# Editing a nanobody against a fibronectin type-III domain of PTPRS

The nanobody covered several β-strands and a neighbouring tryptophan-bearing loop on a fibronectin type-III domain of human receptor-type tyrosine-protein phosphatase S (PTPRS). All structures and changes in binding described here were computed, and none was measured.

Target sequence: PPRKVEAEALNATAIRVLWRSPAPGRQHGQIRGYQVHYVRMEGAEARGPPRIKDVMLADAQWETDDTAEYEMVITNLQPETAYSITVAAYTMKGDGARSKPKVVVTKGA

Starting nanobody: QLQLVESGGGLVQAGGSMRLSCAASRNFPIGEWGWHRQAPGKQRELVAKIIEVLKAYADSVKGRFTISRDNTKNTVYLQMNSLKVEDTAVYYCAARLEGGNEIYWGQGTQVTVSS

Here is the predicted structure of the unmutated complex.
């Protein structure tokens, strides 16, 4: 799974998600992309289906994947709402394991 | 066919800021933009890249540099803040078309940070 996953609220409708690529021994071929899964939470319970933001990387990853920090901003979220966020990488063989969930609450409007 | 033109480089004092720009010669569908740099005697290294909403930064520039794009101008930017002498290098823009494998490179622009 992607490493060092962090999430922080930017404002009432957006969350910044940061991560590093999976550990070198855990990559099953060249990483083709990442999926950020997020779902609204009420207490400890997910509410509704998870949403997915999927981004495919170029076929040629430029040589610094294991030394770079990735960033994605998830937008169009509801204010003062908790979201559980996971990240997974995928390769030609399929999706990798998802990161451990991070829960973050958007700010007030 | 695809040509990339960098601009915005020059001389700046340490602690200062500078913004680099790179424009594509035609309105091609760019899938991935990147900024790389090469200091004298060093290998070219990735500085930042952007693919849609996904960004990646080298550890050496994280928190100081920001990559962004303007879809209406087919242009990518690199905002460089809190510049250090170690940031002195030729900065190259790179791009790959959606669905393609080829990486196109610009001619480079010199950034010199003086103490």
């Amino acid at each position: 799974p992607p490493r060092k996953v962090e999430a922080e609220a930017l404002n009432a409708t957006a969350i910044r998600v940061l991560w590093r690529s999976p550990a070198p021994g855990r990559q099953h071929g060249q990483i083709r992309g990442y999926q950020v899964h997020y779902v609204r939470m009420e207490g400890a319970e997910a509410r509704g289906p998870p949403r997915i933001k999927d981004v495919m990387l170029a076929d040629a990853q430029w040589e610094t994947d294991d030394t770079a920090e990735y960033e994605m901003v998830i937008t169009n979220l509801q204010p003062e709402t908790a979201y559980s966020i996971t990240v997974a990488a995928y390769t030609m063989k399929g999706d990798g394991a998802r990161s451990k969930p991070k829960v973050v609450v958007t700010k007030g409007a | 066919q695809l040509q990339l033109v960098e601009s915005g480089g020059g001389l700046v004092q340490a602690g200062g800021s500078m913004r680099l720009s790179c424009a594509a010669s035609r309105n091609f569908p760019i899938g991935e933009w990147g900024w790389h740099r090469q200091a004298p005697g060093k290998q070219r290294e990735l500085v930042a890249k952007i693919i849609e909403v996904l960004k990646a930064y080298a550890d050496s520039v994280k928190g100081r540099f920001t990559i962004s794009r303007d879809n209406t101008k087919n242009t990518v930017y690199l905002q460089m803040n809190s510049l250090k002498v170690e940031d002195t290098a030729v900065y190259y823009c790179a791009a790959r078309l959606e669905g393609g494998n080829e990486i196109y490179w610009g001619q480079g622009t010199q950034v010199t940070v003086s103490s």

Numbering runs sequentially along each chain, without an antibody scheme. In the starting model, binder Lys55 and Tyr57 in CDR2 paired backbone to backbone with target Glu71 and Glu69, while binder Leu54 lay against target Trp19, Val55 and Tyr70. Binder Glu32, His36, Lys49, Ala94 and Ile103 surrounded target Trp62 in the loop. This nanobody served as the first working design, against which mutants were made and compared.

## E32Y/N101Y

E32Y/N101Y was predicted to be strongly deleterious. Binder Glu32 in CDR1 had rested against target Ala58 and Trp62, and Asn101 in CDR3 had grazed target Asp59. The mutant could not be placed reliably. The aromatic rings may have crowded the loop, but neither edit was isolated.

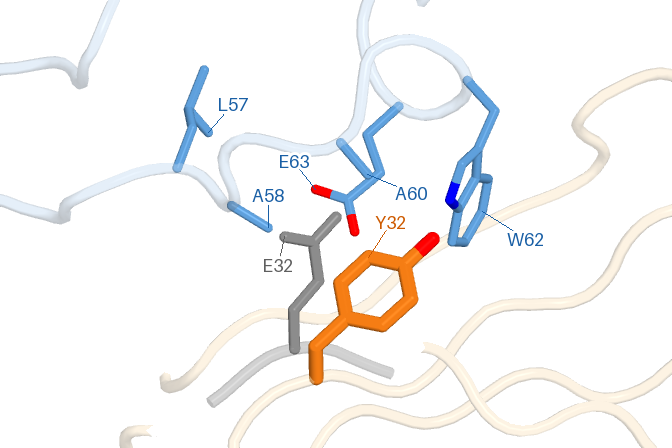
E32Y near target Ala58 and Trp62, with the old side chain gray, the new one orange and target residues blue. These views use one predicted model apiece and draw its polar contacts as dashes; a bond that most other predictions lack is treated as absent in the text.

## K55G/I103L

K55G/I103L brought a large predicted loss. Binder Lys55 had bonded to the backbone of target Glu71, and Ile103 in CDR3 had touched target Trp62. No dependable model emerged. Glycine can make the same backbone bond, but its flexibility might loosen the pairing; the reshaped side chain at binder position 103 could also have been responsible.

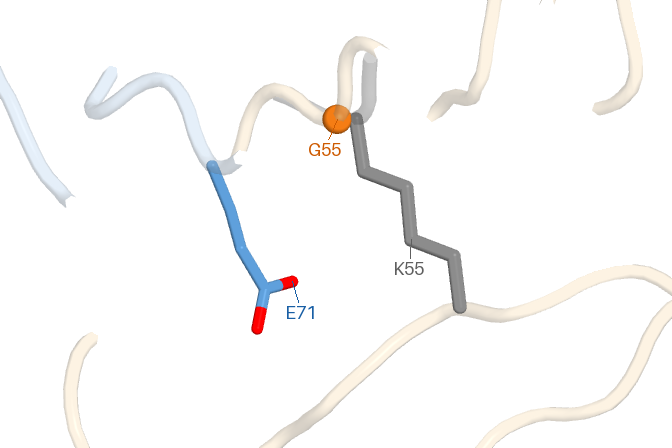
K55G beside target Glu71.

## I51L/K55R

I51L/K55R was predicted to be neutral. In CDR2, Leu51 met target Val55 and Leu57 as isoleucine had, and binder Arg55 retained the backbone bond to target Glu71. Binder Lys62 no longer sat near the similarly charged target Arg20, with no evident net benefit. Neither edit was kept.

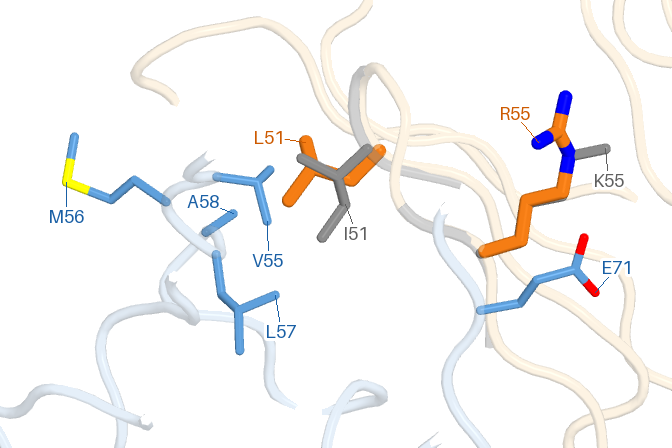
I51L and K55R with target Val55, Leu57 and Glu71.

## A56V/R96Y

A56V/R96Y was predicted to destabilize the complex. Ala56 in CDR2 had contacted target Tyr70, and Arg96 in CDR3 had contacted target Ala58. Both edits changed side-chain shape at the interface, but the mutant's placement was too uncertain to show which mattered.

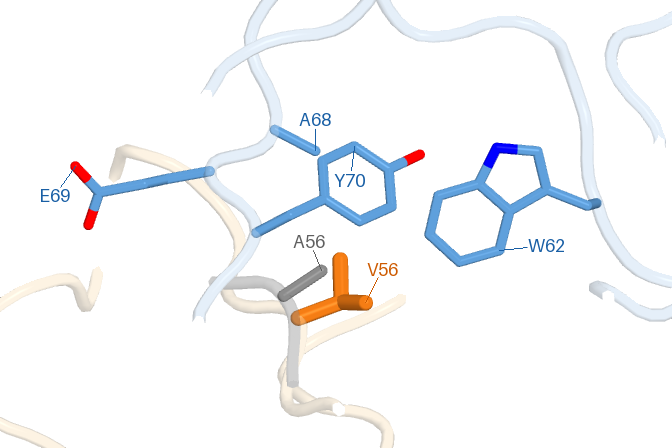
A56V near target Glu69 and Tyr70.

## L54A/I103V

L54A/I103V was predicted to be tolerated, without a gain. Binder Ala54 kept target Val55 and met Met72, but gave up Trp19 and Tyr70. Binder Val103 left target Trp62 and only brushed Ala58 and Ala60, while binder Ile51 lost target Leu57. The contacts did not explain why this thinner packing cost nothing overall. The working design stayed unchanged.

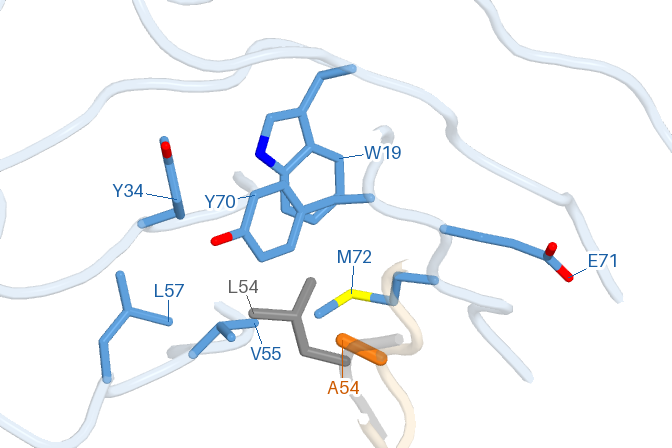
L54A among target Trp19, Val55, Tyr70 and Met72.

## K49R/L54Y

A large predicted loss followed K49R/L54Y. Lys49 in CDR2 had lain against target Trp62 and formed a salt bridge with target Asp65, while binder Leu54 had occupied a hydrophobic patch on the strands. Either bulkier replacement might have fitted poorly, though there was no trustworthy arrangement to inspect.

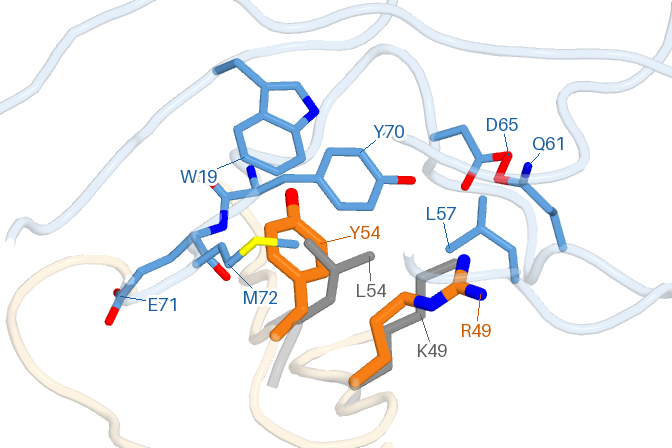
L54Y and K49R laid onto the earlier design's pose, with target Trp19, Asp65 and Tyr70.

## A56Y/R96L

A56Y/R96L was predicted to be damaging. Binder Ala56 and Arg96 had touched target Tyr70 and Ala58, respectively, and their replacements could not be located with confidence. Tyrosine may have been too large beside the paired backbones, but its effect could not be separated from the leucine's.

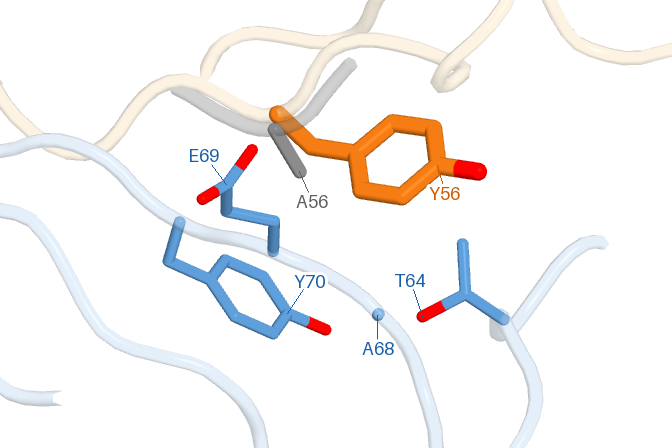
A56Y near target Thr64, Ala68 and Tyr70.

## L54I/N101R

For L54I/N101R, the prediction was a loss, with no reliable binding geometry. Isoleucine preserved the hydrophobic character that binder Leu54 had offered target Trp19, Val55 and Tyr70, but branched closer to the backbone. Binder Arg101 introduced a positive charge where asparagine had skimmed target Asp59. Both looked chemically plausible, and the cause remained unresolved.

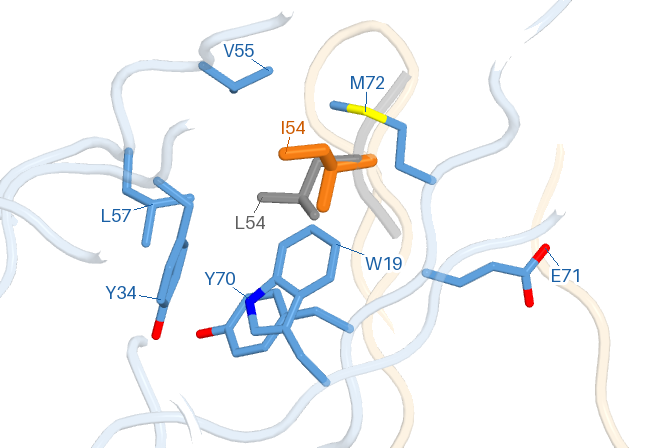
L54I among target Trp19, Val55 and Tyr70.

## L54N

L54N alone was predicted to destabilize the complex severely, and the mutant had no convincing placement. Asparagine is close to leucine in size, but its amide needs hydrogen-bond partners that the nonpolar surfaces of target Trp19, Val55 and Tyr70 probably could not supply. Since alanine had been tolerated here in a paired edit, polarity seemed a likelier problem than lost packing.

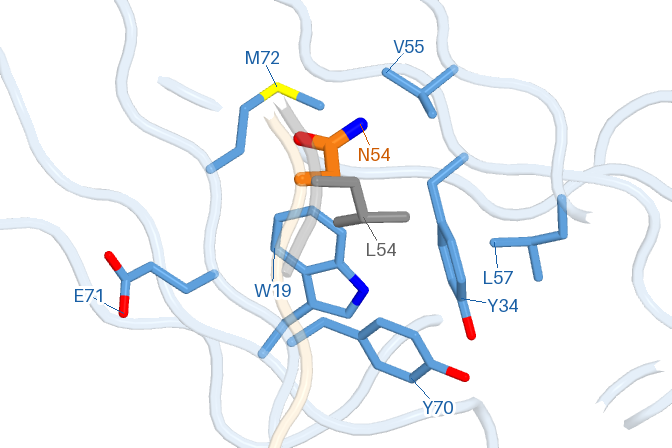
L54N laid onto the earlier design's pose, near target Trp19, Val55 and Tyr70.

## V53D/A56V

V53D/A56V gave a predicted gain and became the working design. Val53 in CDR2 had touched target Met72; Asp53 instead lay against target Lys53 and formed a salt bridge with it. Binder Val56 stayed on target Tyr70, and binder Leu54 picked up target Met72. Binder Ile51 lost target Leu57, and binder Lys62 lost its salt bridge to target Glu69.

The new charge pair and the extra nonpolar bulk could both have helped. A56V had also appeared in a losing mutant, which now suggested that its partner there, R96Y, or that particular combination had been at fault.

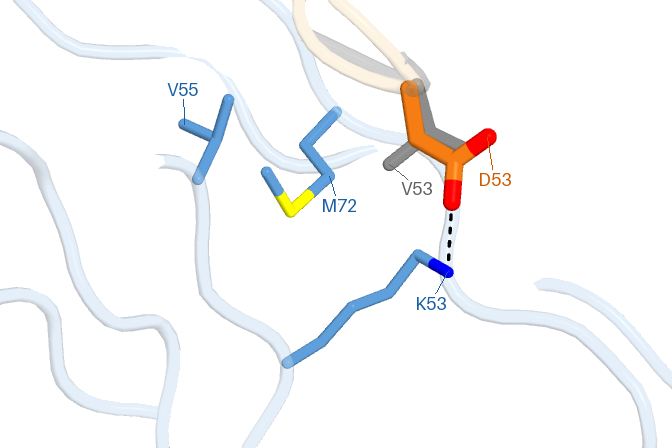
V53D with target Lys53, Val55 and Met72.

## G100E/I103T

G100E/I103T was predicted to be beneficial, and both edits were carried forward. Binder Thr103 preserved isoleucine's packing against target Trp62 and added hydrogen bonds to target Gln61 and Trp62. Binder Lys49 also gained a bond to that tryptophan's backbone. Position 100 in CDR3 made no persistent target contact before or after, so threonine's hydroxyl offered the more direct explanation, although it was not tested alone.

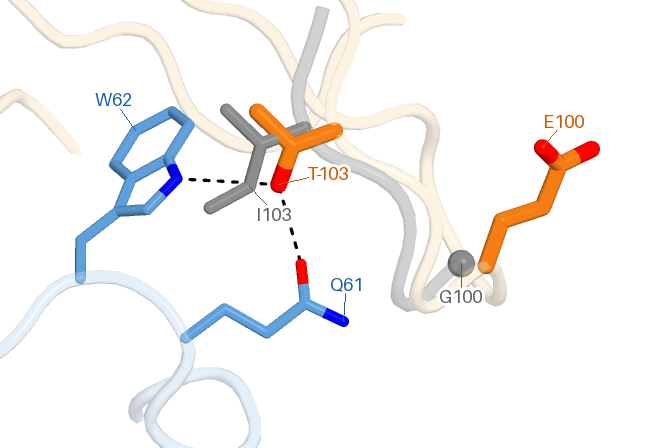
I103T and G100E with target Gln61 and Trp62.

## E32R

E32R was predicted to be highly damaging. Binder Glu32 had sat against target Trp62, whereas the arginine mutant yielded no credible complex. Although the target loop carried several acidic residues, a positive side chain did not suit this spot. Greater length or repulsion from the binder's own basic residues around the tryptophan might have been the reason.

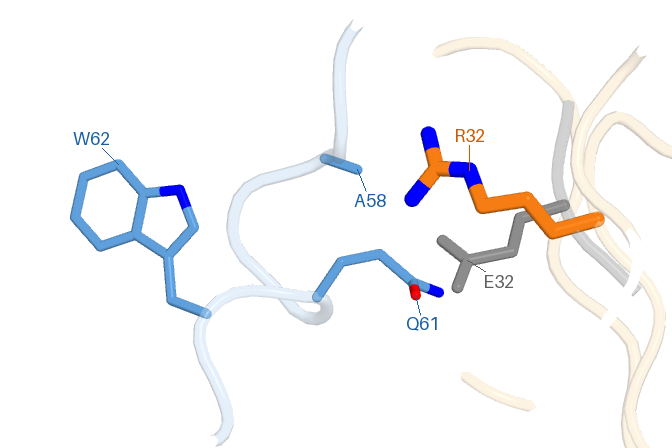
E32R beside target Ala58, Gln61 and Trp62.

## R96K/N101I

R96K/N101I left predicted binding essentially unchanged and was not adopted. Binder Arg96 had only grazed target Ala58, Gln61 and Trp62, while lysine settled against Ala58 and Ala60. Binder Ile101 traded a backbone hydrogen bond with target Gln61 for faint contact with target Asp59 and Ala60. Binder Lys55 gained packing against target Glu71, but binder Lys49 lost its bond to Trp62. Added packing may have balanced the lost bonds.

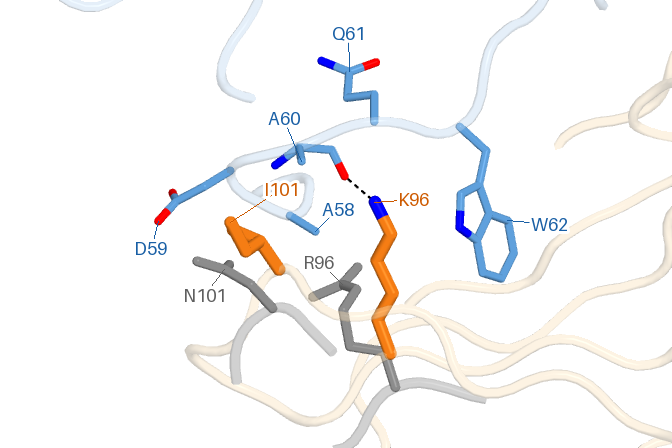
R96K and N101I along target Ala58 through Trp62.

## L54T/V56I

With L54T/V56I came a large predicted loss and no secure placement. Binder Leu54 had contacted target Trp19, Val55, Tyr70 and Met72, with binder Val56 also on Tyr70. A polar threonine in that patch recalled L54N, though the larger isoleucine could have contributed too.

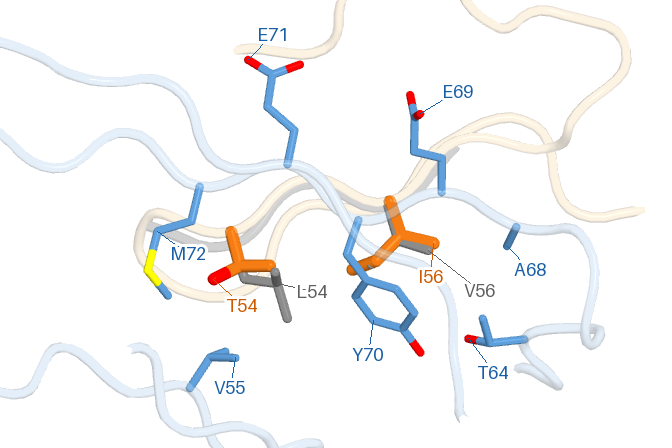
L54T and V56I near target Val55, Tyr70 and Met72.

## N101L/T103I

N101L/T103I was predicted to be deleterious. Binder Leu101 leaned on target Asp59 but lacked the backbone bond to target Gln61. Restoring binder Ile103 kept contact with target Trp62 while removing threonine's hydrogen bonds. Together, the edits suggested that nonpolar contact was a poor substitute for these bonds to the loop.

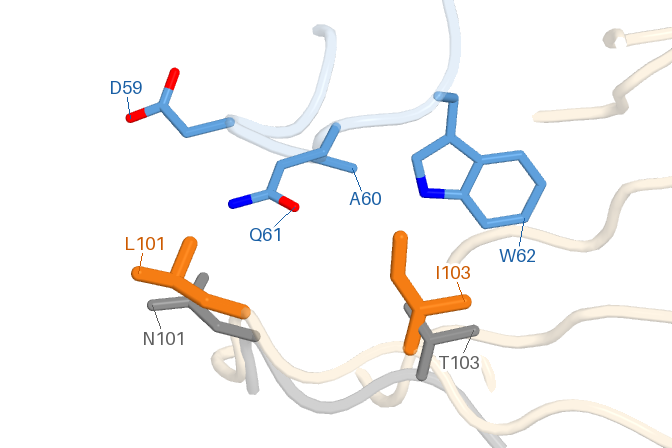
T103I and N101L with target Asp59, Gln61 and Trp62.

## I51L/R96S

I51L/R96S was predicted to destabilize the complex greatly. Binder Leu51 kept target Val55 and added Leu57. Binder Ser96 brushed target Ala60 and Trp62, replacing arginine's similarly light contacts. These modest changes did not account for the size of the loss. The earlier neutral mutant containing I51L cast some suspicion on the short serine, but the background had changed since.

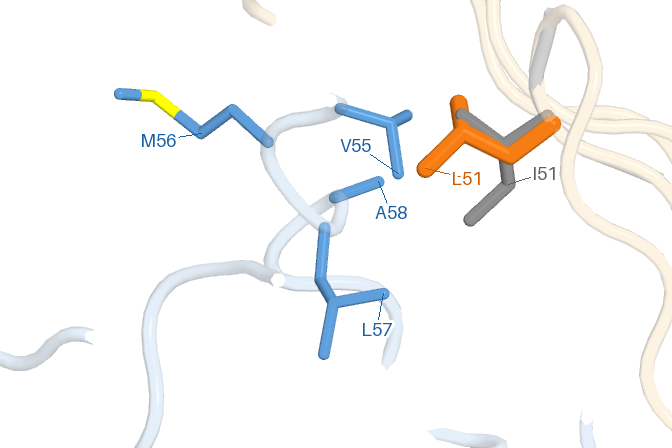
I51L beside target Val55 and Leu57.

## R96M

R96M was predicted to be advantageous and entered the working design. Where binder Arg96 had skimmed the loop, methionine nestled against target Ala60 and Trp62. Binder Glu32 also gained contact with target Gln61 and a hydrogen bond to the Trp62 backbone. The gain belonged to this single edit, plausibly because a flexible, uncharged chain suited the methyl group and indole ring and let neighbouring residues settle.

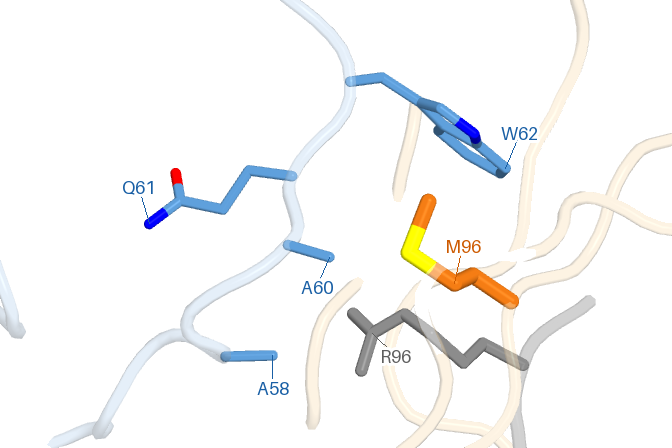
R96M near target Ala60, Gln61 and Trp62.

## I51L/V56A

I51L/V56A produced a large predicted loss. Binder Leu51 touched target Val55 as well as Leu57, Ala56 of the binder still reached target Tyr70, and binder Lys62 recovered its salt bridge to target Glu69. However, binder Glu32 lost its new contacts with target Gln61 and the Trp62 backbone. Changes over the strands may have shifted the fit at the loop, though neither edit could be blamed alone.

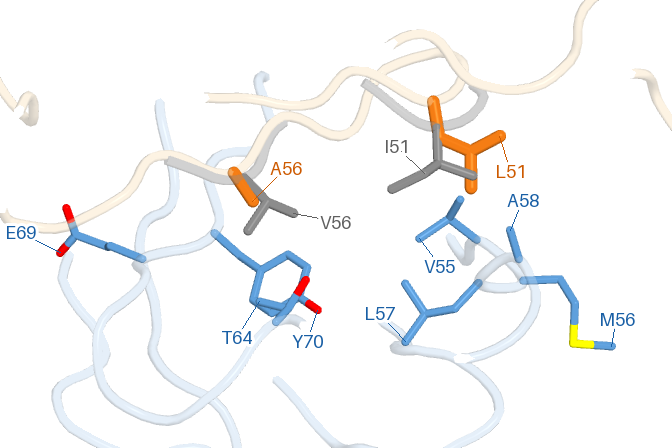
I51L and V56A with target Val55, Leu57 and Tyr70.

## E100Y

E100Y was predicted to be damaging. Binder Glu100 had made only glancing contact with target Ala60, and tyrosine found no lasting partner. Binder Met96 gained target Gln61, while binder Glu32 lost both that residue and its bond to the Trp62 backbone. The effect was probably indirect, perhaps through the shape or charge of CDR3.

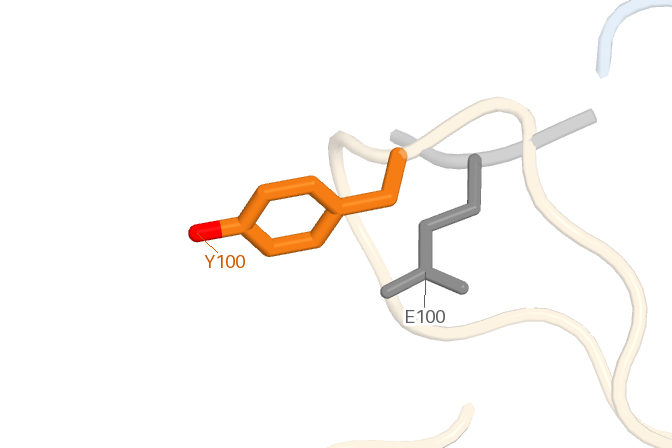
E100Y, with no target residue close enough to be drawn.

## The final design and what the target favored

The best design carried V53D/A56V/R96M/G100E/I103T. It showed a large predicted gain over the start, with a confidently modelled interface.

Final nanobody: QLQLVESGGGLVQAGGSMRLSCAASRNFPIGEWGWHRQAPGKQRELVAKIIEDLKVYADSVKGRFTISRDNTKNTVYLQMNSLKVEDTAVYYCAAMLEGENETYWGQGTQVTVSS

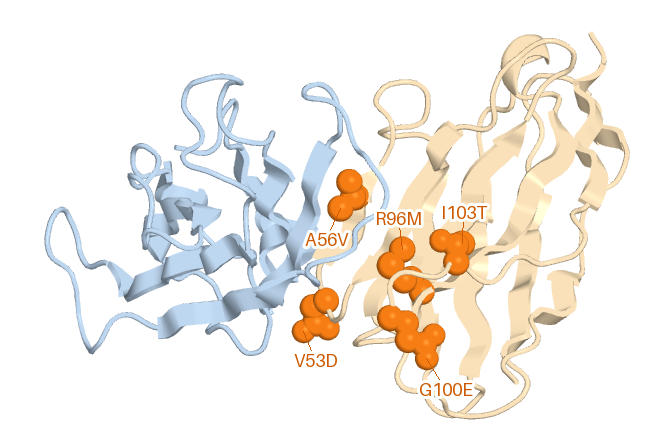
The whole final complex, with the target pale blue, the binder pale orange and side chains that differ from the start as orange spheres.

Over the strands, the predictions favored a binder that retained backbone pairing from positions 55 and 57 to target Glu71 and Glu69. Beside that pairing, they favored a nonpolar residue at binder position 54, where leucine met target Trp19, Val55, Tyr70 and Met72. Binder Asp53 opposite target Lys53 and binder Val56 against target Tyr70 were favored as a pair.

At the loop, the predictions favored surrounding target Trp62 with both packing and hydrogen bonds. Binder His36, Lys49 and Ala94 kept their packing, flexible and nonpolar Met96 added more, and Glu32 and the small hydroxyl-bearing Thr103 supplied the bonds. Glutamate was preferred to tyrosine at binder position 100 despite little direct contact.

The clearest binder changes to avoid were asparagine at 54, arginine at 32 and tyrosine at 100, each a predicted loss on its own. Glycine at 55, tyrosine at 56, serine at 96 and a return to isoleucine at 103 were suspect only through paired edits. Additional contacts did not by themselves ensure a predicted gain, particularly when hydrogen bonds to the loop disappeared in exchange.